# Designing an antibody against a Pab87-related domain

The target is a peptidase S12 Pab87-related C-terminal domain-containing protein from Bacteroidota.

Target sequence, possibly a single domain of the protein: MLDQYIGVYSSNQVPIKLTITKSGHTLIVQATGQAANQLEPSEKDTFKLEKAGIVLSFDPQEKTMVLKQGGGEFTFTKE

Starting antibody Fv, with heavy (HC) and light (LC) chains each numbered sequentially: VH: EVQLQESGPSLVKPSQTLSLTCSVTGDSVTNDGWSWIRKFPGNKLEYMGYIDDDGDTNYHPSLKSRISITRDTSKNQYYLQLNSVTTEDTATYYCASDDSFVWGAGTTVTVSS VL: DIVLTQSPATLSVTPGDSVSLSCRASQSIIVALHWYQQKSHESPRLLIKYLSQRDSGIPSRFSGSGSGTDFTLSINSVETEDFGMYFCQQNNDDPWTFGGGTKLEIK

A model of the two together, with the target as the first chain:
């Protein structure tokens, strides 16, 4: 159920927000002011954008999400 | 602490192959991705390509027909081979660690008759 | 290819001035934007990784920020050792690319 991931996520580690929305059965990620991208499911609570080497790992109960990109790892919290 | 050092010729003739070595210390060449980057006269920087921790390569599309990046895990080195060089390949060549963002000192290669 | 457009090409300042260097990405890079300094006869030195994270040993007068796909390197109170070239770089999408650079020079 994708609705549990929807929201605006922010981080103390980087100055951008990530907005997660749903289109049909697909999650969409958008960094504020950037183009939106479709995510591909991977494992439970985990989605990726292979083109950019991005992995998003959600914890719906804690309302957090971890972004991995380019060897970096960043924790976001749902607003 | 990762350190990188480029070595190879400083002068190569047009149409020949440029071959450079990057010697890695302080980490294994299998533990990171490793890049070749060059700086042209005029301060333009270009990622030429990289070899990842699995040994898979990714090359800049404009170089793909003439570039090869390889590694030797027993020597802890990785290599650049650039075929069919022209004077436009004159640049300072750097090796770099992709995860630690550490660069070598660079080696200047002139392509000239 | 993702194009990174840096402006201005040259910035002439007096030590003690505060400056901002711009880098605009042609496509989304999420957080994969980094800043390097290169002084004459040296290799590039990482200043800021992932938009705003200073690398170890980088003075606090350097900071990175961004809005949309417009990213900024700020230098608060430029010191004489800061003159040189500054490049932004992205590793979001292949091929990885650099901006054209900004030369910071003494006025």
């Amino acid at each position: 159920m994708l609705d549990q991931y929807i929201g605006v996520y922010s981080s103390n580690q980087v100055p951008i927000k990530l907005t997660i929305t749903k289109s049909g059965h697909t999650l969409i990620v958008q960094a504020t002011g950037q183009a939106a991208n479709q995510l591909e499911p991977s494992e439970k609570d985990t989605f990726k954008l292979e083109k950019a080497g991005i992995v998003l790992s959600f914890d719906p109960q804690e309302k957090t999400m971890v972004l991995k990109q380019g060897g970096g790892e960043f924790t976001f919290t749902k607003e | 602490e990762v350190q990188l050092q480029e070595s190879g010729p400083s002068l190569v003739k047009p149409s020949q192959t440029l071959s450079l070595t990057c010697s890695v210390t302080g980490d294994s060449v299998t533990n990171d991705g490793w890049s070749w980057i060059r700086k042209f006269p005029g301060n333009k920087l270009e990622y030429m390509g990289y070899i990842d921790d699995d040994g898979d390569t990714n090359y800049h599309p404009s170089l793909k027909s003439r570039i090869s990046i390889t590694r030797d895990t027993s020597k802890n080195q990785y290599y650049l081979q650039l075929n069919s060089v022209t004077t436009e390949d004159t640049a300072t060549y750097y090796c770099a660690s992709d995860d630690s963002f550490v660069w070598g000192a660079g080696t200047t290669v002139t392509v000239s008759s | 290819d993702i194009v990174l457009t840096q402006s201005p090409a040259t910035l002439s300042v007096t030590p003690g001035d505060s400056v901002s260097l711009s880098c605009r990405a042609s496509q989304s890079i999420i957080v994969a934007l980094h800043w390097y300094q290169q002084k004459s006869h040296e290799s590039p030195r990482l200043l800021i990784k992932y938009l705003s994270q200073r690398d170890s040993g980088i003075p606090s007068r350097f900071s990175g920020s961004g809005s949309g796909t417009d990213f900024t390197l700020s230098i608060n109170s430029v010191e004489t050792e800061d003159f040189g070239m500054y490049f932004c770089q992205q590793n979001n999408d292949d091929p990885w690319t650099f901006g054209g650079g900004t030369k910071l020079e003494i006025k």

All structures and binding outcomes here are computed predictions rather than measurements.

## 1. LC Y50F

What happens when LC Y50F removes a hydroxyl from CDR-L2?

Result: The variant is a better predicted binder and becomes the best design so far. LC Tyr50 hydrogen-bonds to the backbone of target Gly70 and Gly72 and rests against Gly72 and Phe74. Phenylalanine gives up the hydrogen bonds but covers all three residues, while LC Val31 loses its packing against target Gln69. The ring appears to matter more than the hydroxyl, perhaps because glycines leave flat backbone exposed.

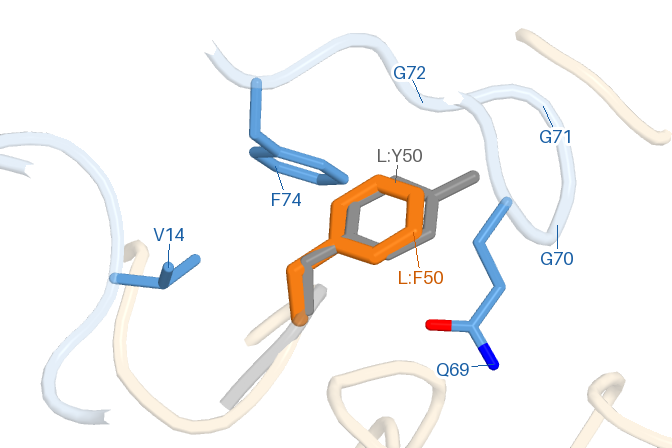
LC Y50F near target Gly70, Gly72 and Phe74, with the old side chain gray, the new one orange and target residues blue. Dashes in these pictures mark polar contacts in a single prediction; the description keeps to bonds found in a majority of the models.

## 2. LC Q53N+N92Q

How does LC Q53N+N92Q fare, shortening an amide in CDR-L2 and lengthening one in CDR-L3?

Result: This is a much poorer predicted binder and is set aside. Beforehand, LC Gln53 hydrogen-bonds to the backbone of target Gln13, and LC Asn92 to target Gln69. The variant cannot be placed reliably on the target, and either change could be responsible.

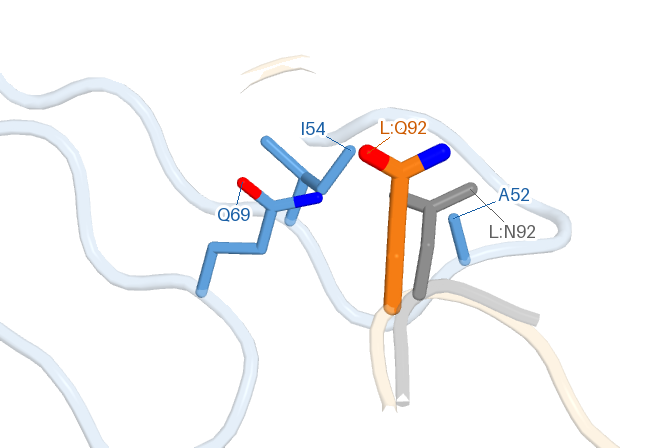
The LC N92Q change with target Ala52, Ile54 and Gln69.

## 3. LC I30L+N92Q

What about LC I30L+N92Q, which pairs the longer amide with a shifted branch point in CDR-L1?

Result: The pair gives a better predicted binder, and both changes carry forward. LC Ile30 touches target Ile54 and makes a backbone hydrogen bond to Gln34, whereas leucine nestles against Ile16, Ile54 and Leu67. LC Gln92 keeps the hydrogen bond to target Gln69 and adds packing against it and Ala52.

Nearby, LC Val31 regains its packing with target Gln69, and LC Ala32 gains a backbone hydrogen bond to it. LC Ser28 and Ile29 let go of target Gln34. Fuller hydrophobic contact and a tighter hold on Gln69 plausibly outweigh those losses, though neither change can be credited alone.

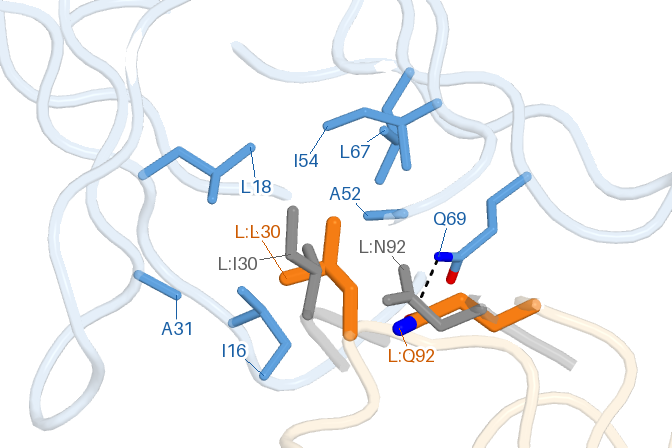
LC I30L+N92Q among target Ile16, Ala52, Ile54, Leu67 and Gln69.

## 4. LC F50I+N91R

What follows from LC F50I+N91R, an aliphatic side chain in CDR-L2 plus a positive charge in CDR-L3?

Result: A much poorer predicted binder emerges, with no dependable binding arrangement, and it is dropped. LC Phe50 and Asn91 both lie against target Gly70, with Asn91 also hydrogen-bonding to its backbone. Disturbing either could unsettle the grip on that loop.

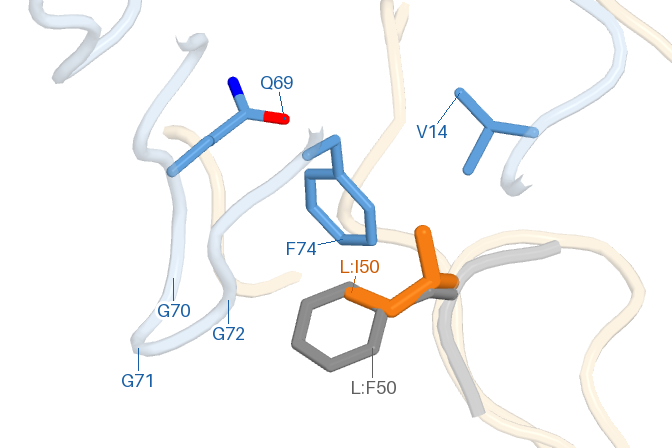
The LC F50I change with target Gly70, Gly72 and Phe74.

## 5. LC Q53N

What does LC Q53N do by itself?

Result: Alone, it makes a much poorer predicted binder and is not kept. No trustworthy complex is obtained. Asparagine offers the same amide on a chain one carbon shorter, so it may fall short of the target Gln13 backbone. This change could account for the outcome of variant 2.

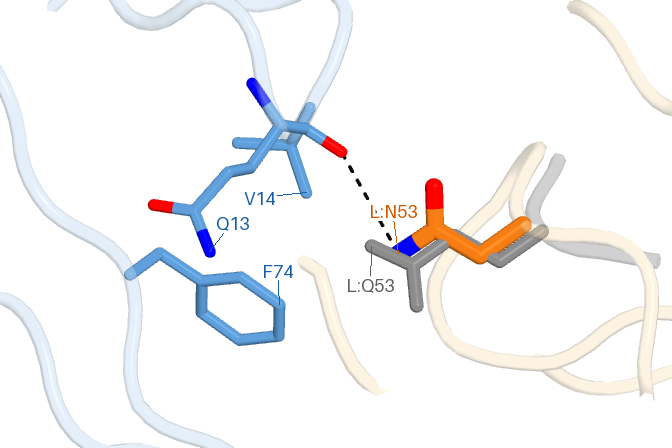
LC Q53N beside target Gln13, Val14 and Phe74.

## 6. LC L51I

How does the isomer swap LC L51I play out in CDR-L2?

Result: The variant is a far poorer predicted binder, so leucine stays. LC Leu51 leans on target Pro15, but with isoleucine the antibody's position becomes uncertain. That contact hardly explains so large an effect; branching next to the backbone may strain the loop.

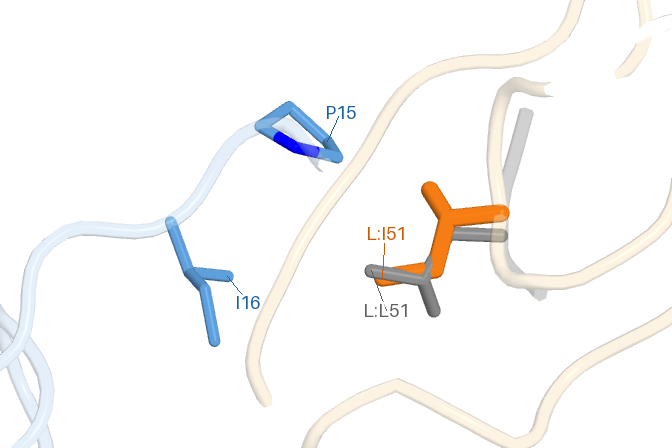
LC L51I with target Pro15 and Ile16.

## 7. LC F50I

What is the effect of LC F50I without a partner?

Result: It yields a much poorer predicted binder, and phenylalanine is retained. Again there is no reliable complex, so arginine is not needed to explain variant 4. Isoleucine is hydrophobic, but presumably lacks the flat face that tyrosine and phenylalanine lay against target Gly72 and Phe74.

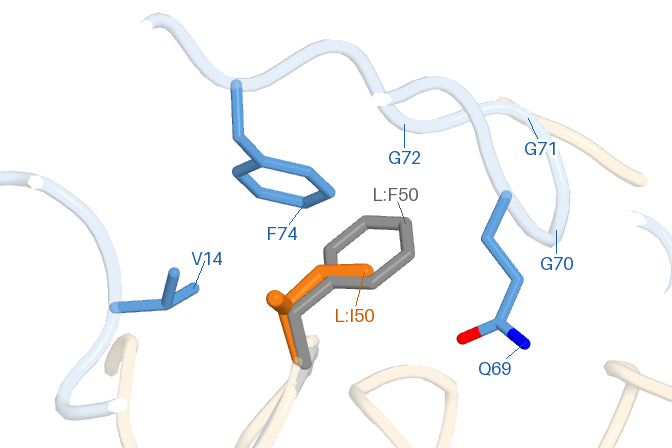
LC F50I near target Gly70, Gly72 and Phe74.

## 8. LC A32F+Q92M

How does LC A32F+Q92M perform, with hydrophobic replacements in CDR-L1 and CDR-L3?

Result: This much poorer predicted binder is discarded. LC Ala32 and Gln92 both touch and hydrogen-bond to target Gln69, while the variant has no convincing placement. The ring may crowd the site, and methionine lacks the amide, but their effects cannot be separated.

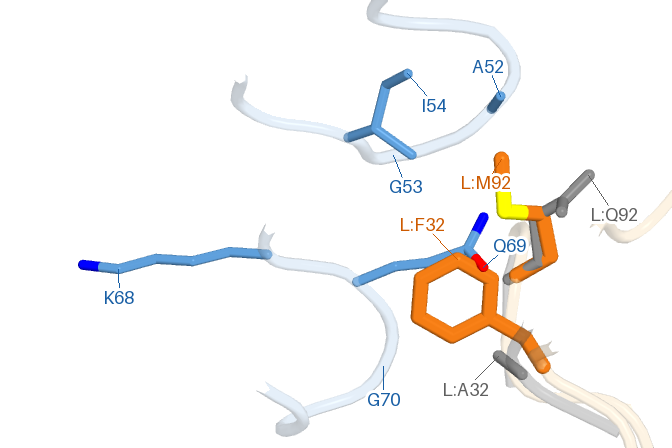
LC A32F+Q92M around target Ala52, Gln69 and Gly70.

## 9. LC S52W

What happens when LC S52W puts a large ring in CDR-L2?

Result: The variant is a poorer predicted binder and goes no further. LC Ser52 only grazes target Pro15. Tryptophan spreads over Gln13, Val14 and Pro15 and hydrogen-bonds to the Gln13 backbone. These added contacts do not explain the decline, though accommodating the bulk may carry a cost.

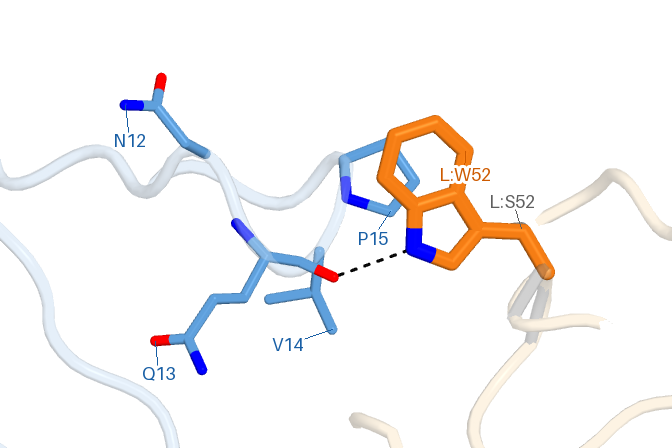
LC S52W alongside target Gln13, Val14 and Pro15.

## 10. LC L30R

What does a charge in CDR-L1, through LC L30R, bring?

Result: Arginine makes a poorer predicted binder, so leucine remains. The antibody docks differently, with LC Arg30 against target Thr21 rather than Ile16, Ile54 and Leu67. That nonpolar patch probably offers nothing to offset burying a charge.

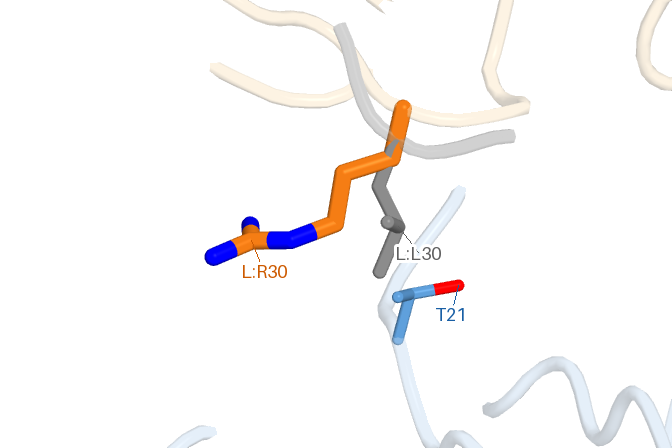
LC L30R with target Thr21.

## 11. LC A32G

What comes of removing one methyl group with LC A32G?

Result: The outcome is a much poorer predicted binder, which is not adopted. LC Ala32 sits against target Gln69 and makes a backbone hydrogen bond to it; with glycine, no clear binding mode appears. Glycine could still form that bond, so lost packing or a looser loop is the likelier cause.

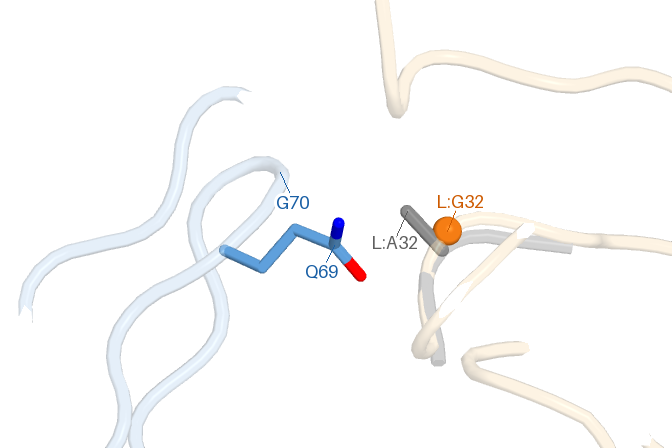
LC A32G next to target Gln69 and Gly70.

## 12. LC V31Y

How does an aromatic side chain fare in CDR-L1 with LC V31Y?

Result: It gives a far poorer predicted binder, and valine is kept. LC Val31 fits among target Val14, Ile16, Leu67, Gln69 and Phe74, with a backbone hydrogen bond to Gln69. Tyrosine instead meets target Ile28 and Ala36 in a repositioned complex, suggesting that the original pocket is too small for it.

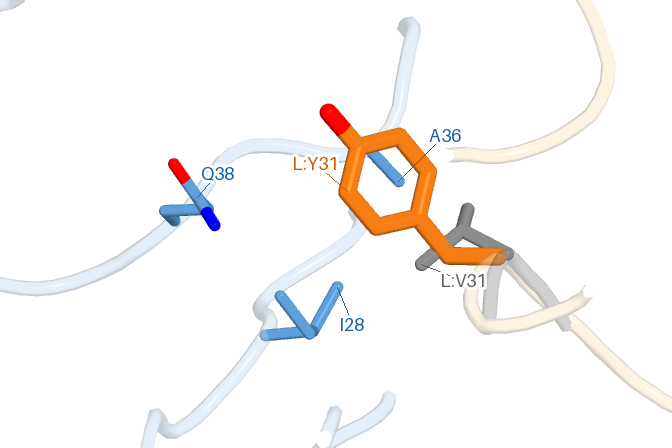
LC V31Y with target Ile28 and Ala36.

## 13. LC L30M

What about LC L30M, an unbranched hydrophobic side chain of similar size?

Result: The variant is a much poorer predicted binder and is left behind. The fit of LC Leu30 against target Ile16, Ile54 and Leu67 gives way to an uncertain complex. Since isoleucine and leucine both support docking here, a compact, branched shape may matter alongside hydrophobicity.

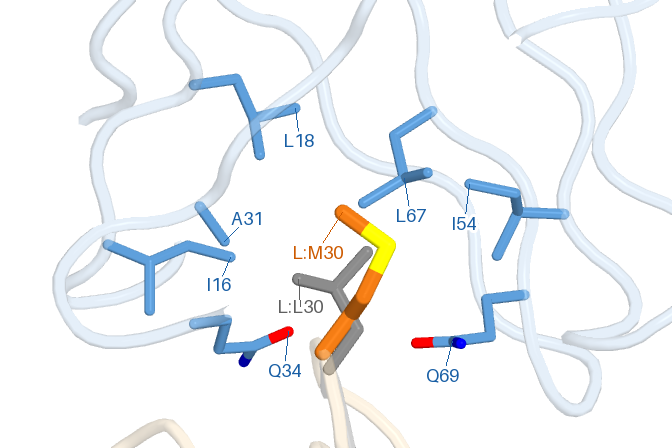
LC L30M near target Ile16, Ile54 and Leu67.

## 14. LC S52A

What happens when LC S52A takes the hydroxyl off this CDR-L2 serine?

Result: The variant is a comparable predicted binder, and the best design so far keeps serine. Alanine rests against target Pro15, which serine merely brushes. The hydroxyl seems dispensable, and both small residues fare better than tryptophan.

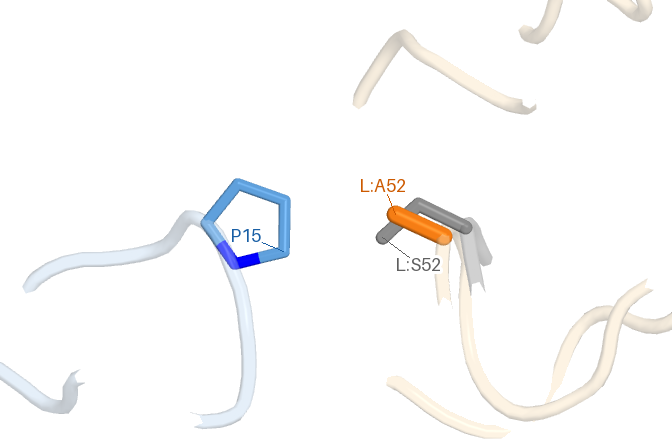
LC S52A beside target Pro15.

## 15. LC V31Q

How does a polar amide do in CDR-L1 with LC V31Q?

Result: Glutamine produces a much poorer predicted binder and is passed over. As with tyrosine, the antibody shifts, and LC residue 31 leaves its pocket for target Ile28 and Ala36. Both replacements are larger and more polar than valine, so either property may be at fault.

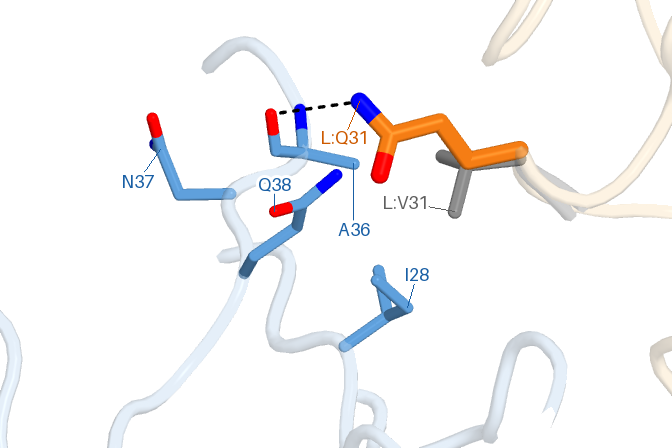
LC V31Q with target Ile28 and Ala36.

## 16. LC N91L

What does LC N91L do by trading a CDR-L3 amide for a hydrocarbon of similar shape?

Result: It makes a poorer predicted binder, so asparagine stays. LC Asn91 lies against target Gly70 and hydrogen-bonds to its backbone. Leucine cannot make that side-chain bond and scarcely reaches the glycine, which likely explains the decline.

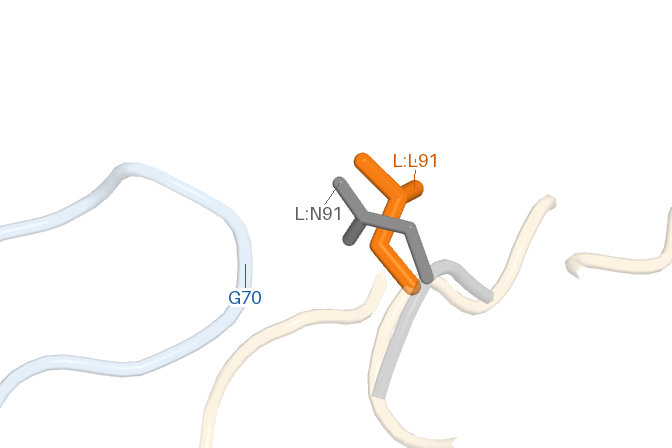
LC N91L next to target Gly70.

## 17. LC Q92K

What follows when LC Q92K places an amine in CDR-L3?

Result: This variant is a far poorer predicted binder and is not carried forward. LC Gln92 touches target Ala52 and hydrogen-bonds to Gln69, but the lysine variant has no credible placement. Unlike an amide, lysine's charged tip cannot accept a hydrogen bond, and nearby target Lys51 may repel it.

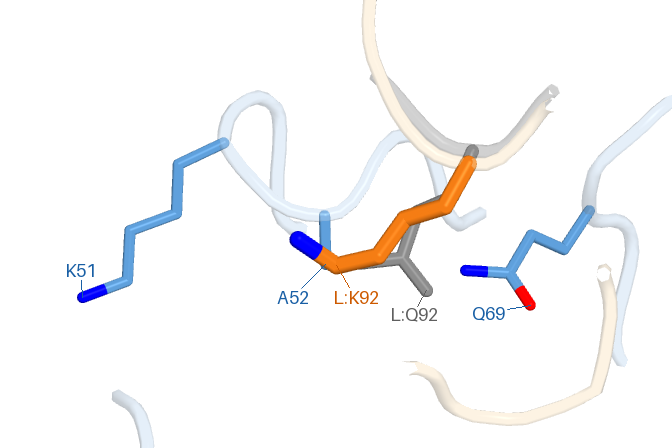
LC Q92K with target Lys51, Ala52 and Gln69.

## 18. LC D93G

How does LC D93G fare, removing an acidic side chain from CDR-L3?

Result: The variant is a better predicted binder and becomes the best design so far. LC Asp93 only skims target Lys51 and Ala52, and glycine makes no lasting contact. Contacts do not explain the gain; glycine may let the loop settle more comfortably around neighboring LC Gln92.

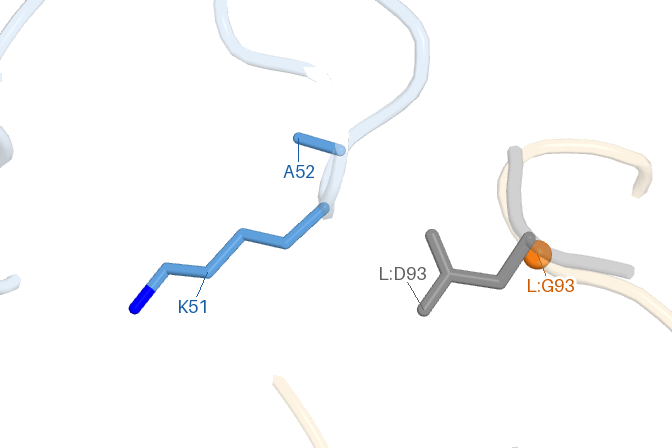
LC D93G near target Lys51 and Ala52.

## What the predictions favor

The best design overall carries LC I30L+Y50F+N92Q+D93G with HC unchanged. It is a much better predicted binder than the start, with a confidently modelled interface.

Final sequence: VH: EVQLQESGPSLVKPSQTLSLTCSVTGDSVTNDGWSWIRKFPGNKLEYMGYIDDDGDTNYHPSLKSRISITRDTSKNQYYLQLNSVTTEDTATYYCASDDSFVWGAGTTVTVSS VL: DIVLTQSPATLSVTPGDSVSLSCRASQSILVALHWYQQKSHESPRLLIKFLSQRDSGIPSRFSGSGSGTDFTLSINSVETEDFGMYFCQQNQGDPWTFGGGTKLEIK

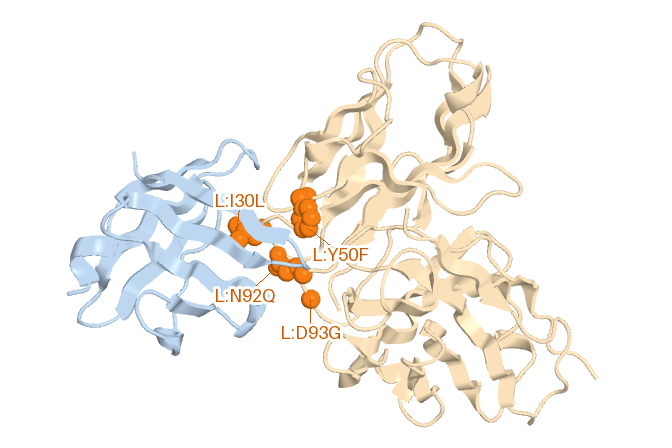
The final complex, with the target pale blue, the binder pale orange and side chains that differ from the start as orange spheres.

The light chain carries the interface. The predictions favor compact, branched hydrophobic residues, LC Leu30 and Val31, against the patch formed by target Val14, Ile16, Ile54, Leu67 and Phe74. They also favor the flat ring of LC Phe50 over target Gly70, Gly72 and Phe74, and LC Leu51 against target Pro15.

Around this core, neutral amides of suitable length supply hydrogen bonds: LC Gln53 to the target Gln13 backbone, LC Asn91 to the Gly70 backbone, and LC Gln92 to Gln69, which LC Val31 and Ala32 also hold. A small residue suits LC 52, and glycine is favored over aspartate at LC 93.

The predictions argue against positive charge at LC 30 or 92, larger polar residues at LC 31, glycine at LC 32, loss of the ring at LC 50, tryptophan at LC 52 and loss of the amide at LC 91. Even conservative swaps such as LC L30M, L51I and Q53N fare badly, so this surface appears to demand the right shape and reach as well as the right chemistry.